A nanobody against a PqqD family protein

Our target is a PqqD family protein from the Terrabacteria group: MRVKQGFVMREVAGVGVVIATGEASKAFHGMIKLNDTGQLIWRGLEEDLSVDEIVERMVSTYDVDPETARADVEEFLAKAREANLLDE

Our starting binder is this nanobody: QVQLQESGGGLVQAGGSLRLSCTVSGRDASSLDLGWFRQAAGKGREFVAAMTAGGAMAYHTDSVKGRFTISKDSAKNTMYLQMNSLKPEDTAVYYCAHVLNLRGVNRPEGYANWGQGTQVTVSS

Here is the predicted structure of the unmutated complex.
């Protein structure tokens, strides 16, 4: 599971800013801002990580319990899928 | 059962700032995807910004790029739109609404439970 080709994320002042280019722009014209957890998840998707691997990164990065981390990852993925941001 | 009410509109000079509020009743704001549209006189509703329930993703249209910031305060059950560097072309009635479908987040057909709107007027 990974983000669709053409979405580019850059960090600006601690905020992840995602814009759509090329074919991806058909899904949304504008920018998407990601908070810290959103950026971590997004980078994991760019690397084609599994949900388990992303959860492990969240747990080690934020010292959060794994159940909370998994819930946040799964919510992010559900919303990203609904918004047509994922390549499955 | 979800009801939304906008407030905080008013008259402001170009270059000024204004913060709009969207108070949520019937549900927790933290459990809803919420967004803002605006409608200038004689025009259709234009997408401004939206935020997912958890707050991890916030969408902004190109025309407000960098000037507007969407946020939530769960304790007050309220979503905000902070508007900076306002321009006369930002003059409109601003509406908040519940996002039913993030696919096509920029289309009003994917929204429900629209508020009554709050007028923002930016003078030159």
């Amino acid at each position: 599971m990974r983000v669709k080709q053409g979405f580019v994320m850059r960090e600006v002042a601690g905020v992840g800013v995602v814009i759509a280019t090329g074919e991806a722009s058909k899904a949304f014209h504008g920018m998407i801002k990601l908070n810290d957890t959103g950026q971590l998840i997004w980078r994991g998707l760019e690397e084609d990580l599994s949900v388990d691997e992303i959860v492990e990164r969240m747990v080690s990065t934020y010292d959060v319990d794994p159940e909370t981390a998994r819930a946040d990852v799964e919510e992010f993925l559900a919303k990203a899928r609904e918004a047509n941001l994922l390549d499955e | 059962q979800v009801q939304l009410q906008e407030s905080g509109g008013g008259l402001v000079q170009a270059g000024g700032s204004l913060r709009l509020s969207c108070t949520v009743s019937g549900r927790d704001a933290s459990s809803l995807d919420l967004g803002w549209f605006r409608q200038a006189a004689g025009k259709g509703r234009e997408f401004v910004a939206a935020m997912t329930a958890g707050g991890a993703m916030a969408y902004h249209t190109d025309s407000v790029k960098g000037r507007f910031t969407i946020s939530k305060d769960s304790a007050k059950n309220t979503m905000y739109l902070q508007m900076n560097s306002l321009k006369p072309e930002d003059t409109a009635v601003y509406y908040c609404a519940h996002v039913l479908n993030l696919r096509g987040v920029n289309r009003p057909e994917g929204y429900a439970n629209w508020g009554q709107g709050t007028q923002v007027t930016v003078s030159s």

The site takes in a target strand from Met31 to Leu34, a nearby loop bearing Phe28, and a helix carrying Phe76, Lys79, Glu82 and Ala83. Numbering runs sequentially along each chain, without an antibody scheme. All the structures and binding outcomes here are computational estimates, and none has been measured. We compare each mutant with the parent, meaning the best design so far.

1. We begin in CDR3 with isoleucine in place of Leu102, which rests against the target's Lys79, Glu82 and Ala83. The modelled interface deteriorates. Isoleucine misses Lys79, and the binder's Arg103 loses its backbone hydrogen bond to Glu82. Branching close to the backbone may fit this helix poorly.

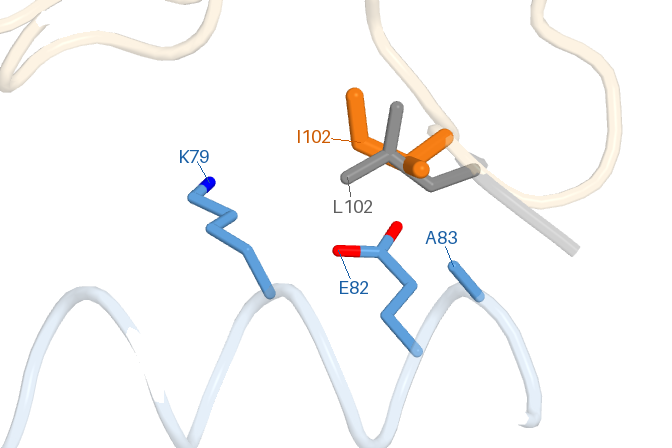
Isoleucine (orange) in place of Leu102 (gray), beside the target's Lys79, Glu82 and Ala83 (blue). In every panel, a dashed line is a polar contact in that particular model; the text goes by what most predictions agree on, which may be fewer bonds.

2. Next come phenylalanine in place of Leu102 and proline in place of Arg103. The leucine lies on the helix, while the arginine hydrogen-bonds to the target's Glu82 and Asn84. Predicted binding weakens sharply, and the nanobody cannot be placed reliably. Proline, rigid and without an amide hydrogen, is a plausible cause, though it is not tested alone.

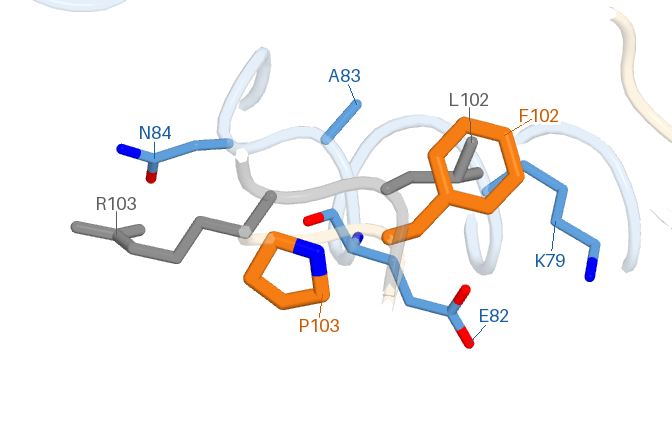
Phenylalanine and proline in place of Leu102 and Arg103, near the target's Glu82 and Asn84.

3. Now consider tyrosine in place of Asn101, which only grazes the target's Glu82. This is expected to reduce affinity greatly. No dependable binding arrangement emerges, a result that so faint a contact does not explain.

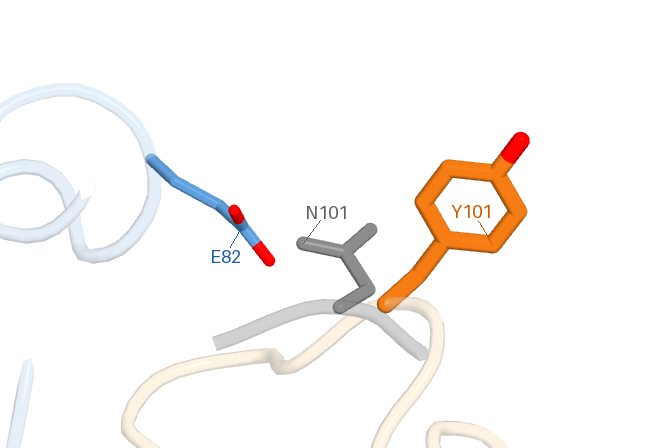
Tyrosine in place of Asn101, laid onto the parent's pose beside the target's Glu82.

4. In CDR2 we have glutamine in place of Ala58, whose backbone pairs with that of the target's Lys33. The modelled interface improves, and this mutant becomes the parent. The pairing persists, and the binder's Asn106 now meets the target's Phe28, although Gly54 and Met57 lose contact with the target's Glu75 and Ile32, respectively. Glutamine itself adds no contact, so the reason is unclear.

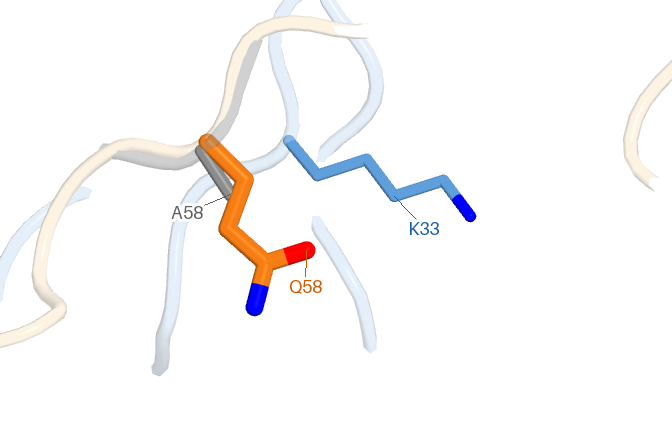
Glutamine in place of Ala58, beside the target's Lys33.

5. Take threonine in place of Val105, which leans on the target's Phe28. The replacement is predicted to weaken binding. Threonine scarcely reaches the ring, and binder residues 102 and 103 lose their backbone bonds to the target's Glu82. A hydroxyl probably suits this aromatic neighbour less well than a methyl group does.

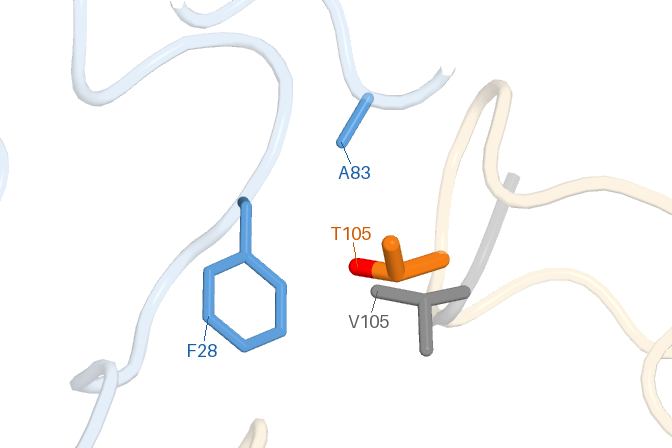
Threonine in place of Val105, near the target's Phe28 and Ala83.

6. This mutant has glycine in place of Tyr59, which contacts the target's Phe28 and Ile32, and glutamate in place of Leu102, against the helix. Expected affinity falls steeply, with no convincing pose. Losing the ring could be responsible, as could bringing a negative charge near the target's Glu82.

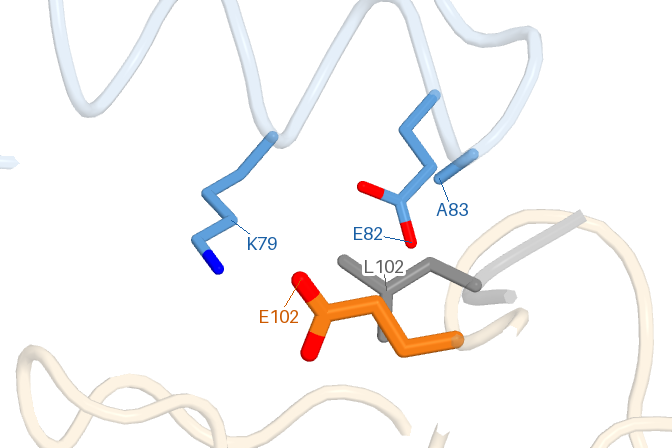
Glutamate in place of Leu102, laid onto the parent's pose by the target's Lys79, Glu82 and Ala83.

7. What about proline in place of Gln58, the backbone partner of the target's Lys33? The modelled interface deteriorates badly, leaving the nanobody's position uncertain. Proline cannot donate a backbone hydrogen bond, so it probably disrupts the pairing that alanine and glutamine both allow.

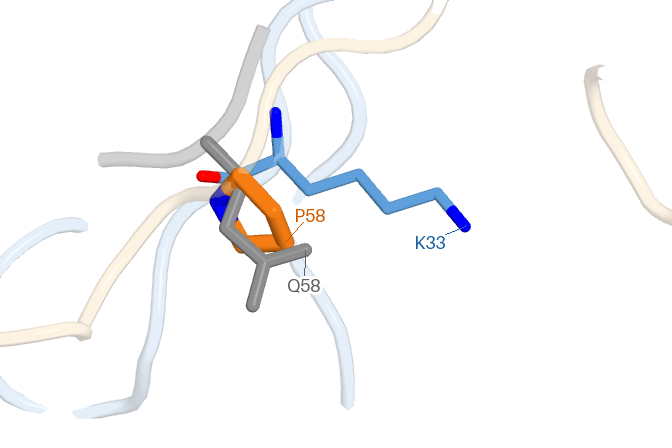
Proline in place of Gln58, laid onto the parent's pose beside the target's Lys33.

8. Next is serine in place of Ala56, whose backbone bonds to that of the target's Asn35. Predicted binding is essentially unchanged, and we keep the parent. Serine retains the bond and touches the target's Phe76, while the binder's Gly55 also bonds to Asn35. Either small side chain seems compatible with this backbone contact.

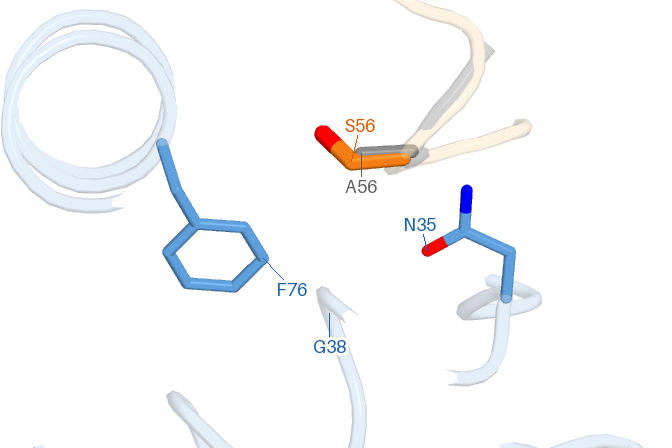
Serine in place of Ala56, near the target's Asn35, Gly38 and Phe76.

9. Here we have glycine in place of Leu102, which covers the target's Lys79, Glu82 and Ala83. A large loss of affinity is expected. Glycine hardly meets Glu82, and the neighbouring Arg103 loses its backbone bond to that residue. The loop apparently needs a substantial side chain to seat it on the helix.

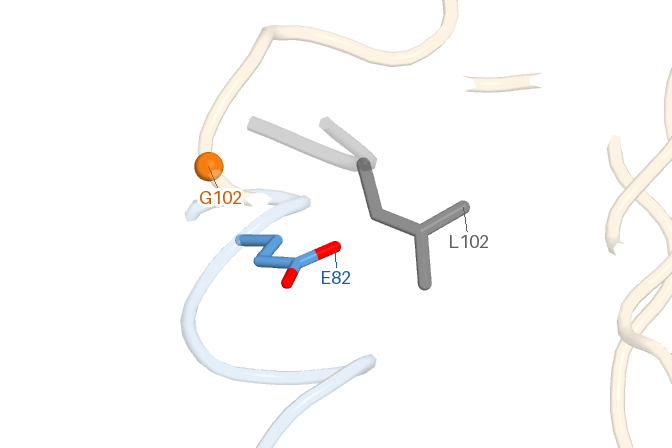
Glycine in place of Leu102 by the target's Glu82, with the parent laid onto the new pose.

10. Now we combine threonine in place of Ala56 with tyrosine in place of Met57. The alanine pairs with the target's Asn35, and the methionine nestles among its Leu34, Phe76, Lys79 and Ala80. The modelled interface deteriorates severely. The nanobody adopts a different pose, with threonine hydrogen-bonded to the target's Thr37 and tyrosine to its Asp72. Perhaps the original site cannot take the added bulk of one or both.

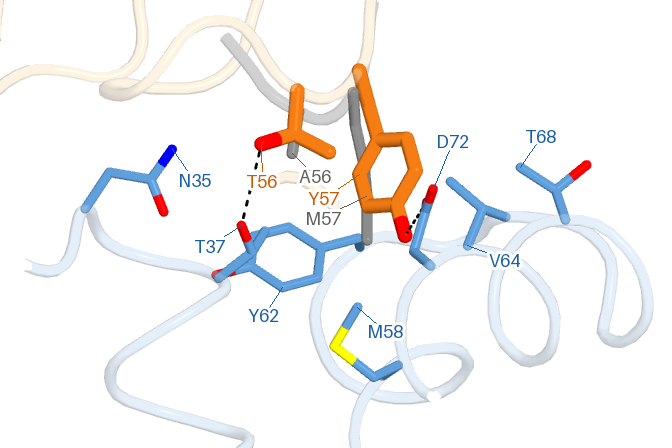
Threonine and tyrosine in place of Ala56 and Met57 near the target's Thr37, Tyr62 and Asp72, with the parent laid onto the new pose.

11. Then comes leucine in place of Met57, in that same largely hydrophobic pocket. Binding is predicted to weaken. Leucine touches the target's Ile32, Phe76 and Lys79 but misses Leu34 and Ala80, suggesting that methionine's longer, flexible chain fits better.

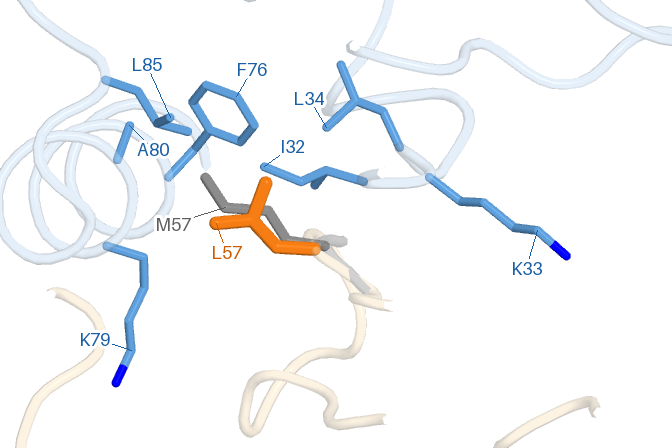
Leucine in place of Met57, among the target's Ile32, Leu34, Phe76 and Lys79.

12. Consider arginine in place of Tyr59, which lies against the target's Phe28 and Ile32. This is expected to reduce affinity substantially. Arginine reaches both residues, but the binder's Phe47 and Val105 lose touch with Phe28. An aromatic ring may organize this cluster better than a flexible, charged chain.

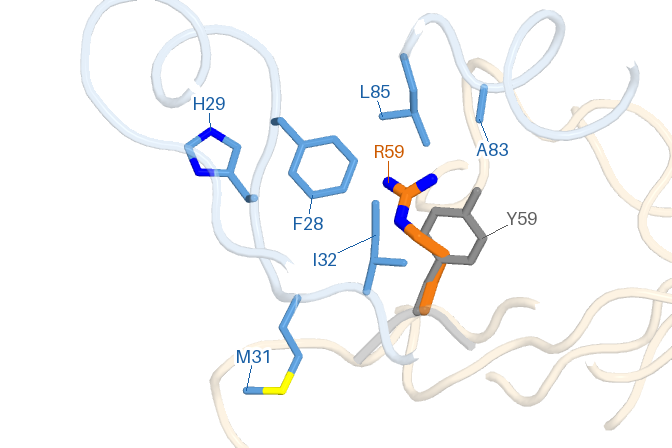
Arginine in place of Tyr59, near the target's Phe28, Ile32 and Leu85.

13. This mutant carries threonine in place of Asp33, which forms a salt bridge from CDR1 to the target's Lys79, and glycine in place of Leu102, which touches that same lysine. Predicted binding is far weaker, and no trustworthy pose appears. The glycine is already very damaging alone, so we cannot tell what the salt bridge is worth.

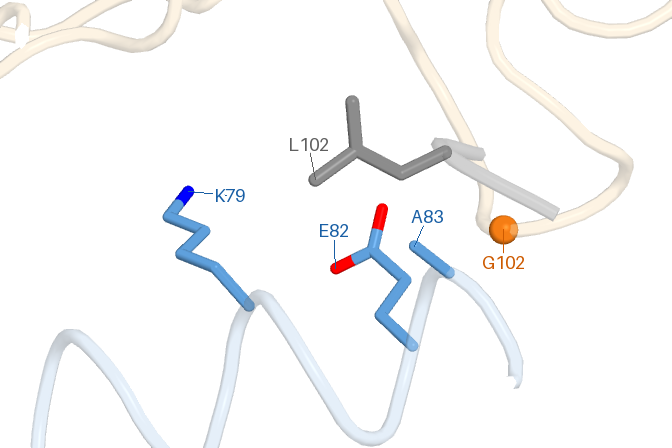
Glycine in place of Leu102, laid onto the parent's pose by the target's Lys79, Glu82 and Ala83.

14. Now take phenylalanine in place of Leu102, on the helix, with aspartate in place of Asn106, which touches the target's Phe28 and bonds to its Ala27 backbone. The pair is predicted to strengthen binding, and both replacements pass into the parent. Phenylalanine keeps leucine's contacts, while aspartate loses the bond and only brushes Phe28. Elsewhere, the binder's Gly55 gains a bond to the target's Asn35. The broad ring may cover the helix better, but we cannot credit either replacement separately.

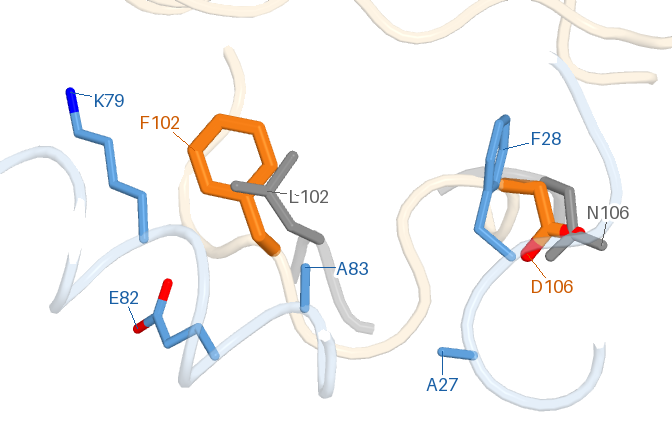
Phenylalanine and aspartate in place of Leu102 and Asn106, with the target's Ala27, Phe28, Lys79 and Glu82.

15. Next is proline in place of Tyr59, which now contacts the target's Phe28, Ile32 and Leu85. Expected affinity drops sharply, and the pose is unresolved. The likely costs are the missing ring and a distorted backbone beside the target's strand.

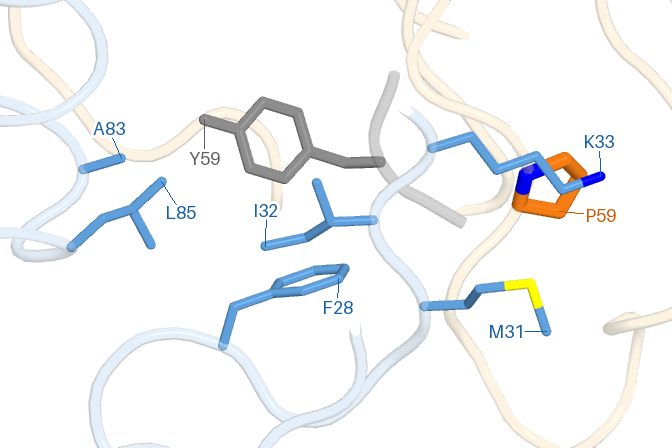
Proline in place of Tyr59, laid onto the parent's pose near the target's Phe28, Ile32 and Leu85.

16. We turn to proline in place of Phe102, which spans the target's Lys79, Glu82 and Ala83. The modelled interface deteriorates greatly. Proline touches only Glu82 and loses the backbone bond to it, probably because it is too compact and has no amide hydrogen to offer.

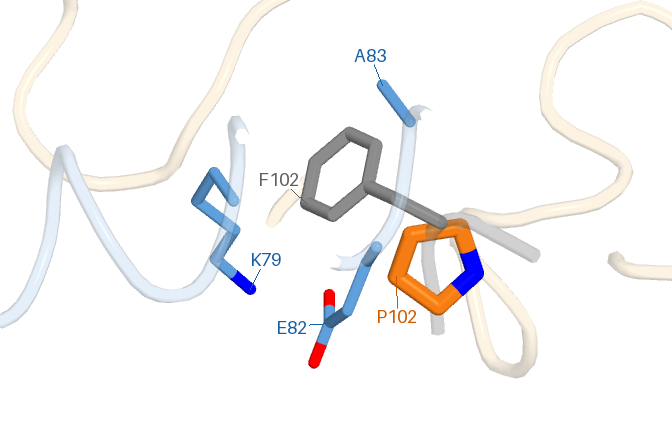
Proline in place of Phe102, beside the target's Lys79, Glu82 and Ala83.

The best design is therefore mutant 14, carrying Gln58, Phe102 and Asp106. Its interface is modelled with confidence, and it is predicted to bind far better than the starting nanobody.

Here is its sequence: QVQLQESGGGLVQAGGSLRLSCTVSGRDASSLDLGWFRQAAGKGREFVAAMTAGGAMQYHTDSVKGRFTISKDSAKNTMYLQMNSLKPEDTAVYYCAHVLNFRGVDRPEGYANWGQGTQVTVSS

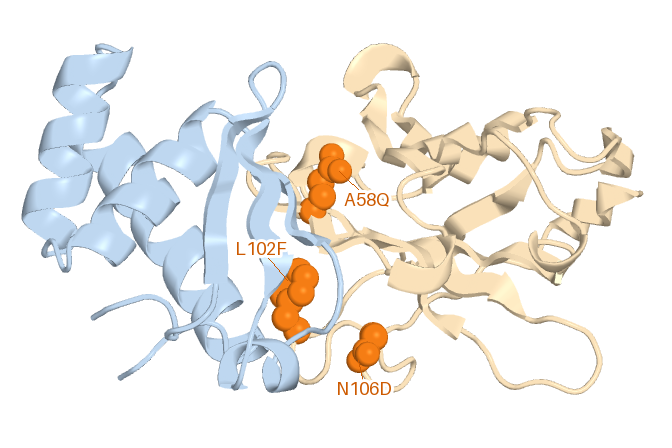
The final complex, with the target pale blue, the binder pale orange and the side chains that differ from the start as orange spheres.

So what does this target want? The predictions favor a binder whose backbone at positions 56, 58 and 60 pairs with the target's Asn35, Lys33 and Met31. Along that stretch they prefer a small residue at 56, flexible methionine at 57, glutamine at 58 and aromatic tyrosine at 59. In CDR3 they favor nonpolar valine at 105 against the target's Phe28, and a large hydrophobic side chain at 102 against the helix: leucine, or better, phenylalanine together with aspartate at 106. The binder's Asp33 and Arg103 form salt bridges with the target's Lys79 and Glu82, although neither is tested alone.

The predictions argue against proline at binder positions 58, 59 and 102, glycine or isoleucine at 102, leucine at 57 and tyrosine at 101. Around the target's Phe28, they disfavor trading the binder's ring at 59 for a charged chain, or its valine at 105 for a more polar one.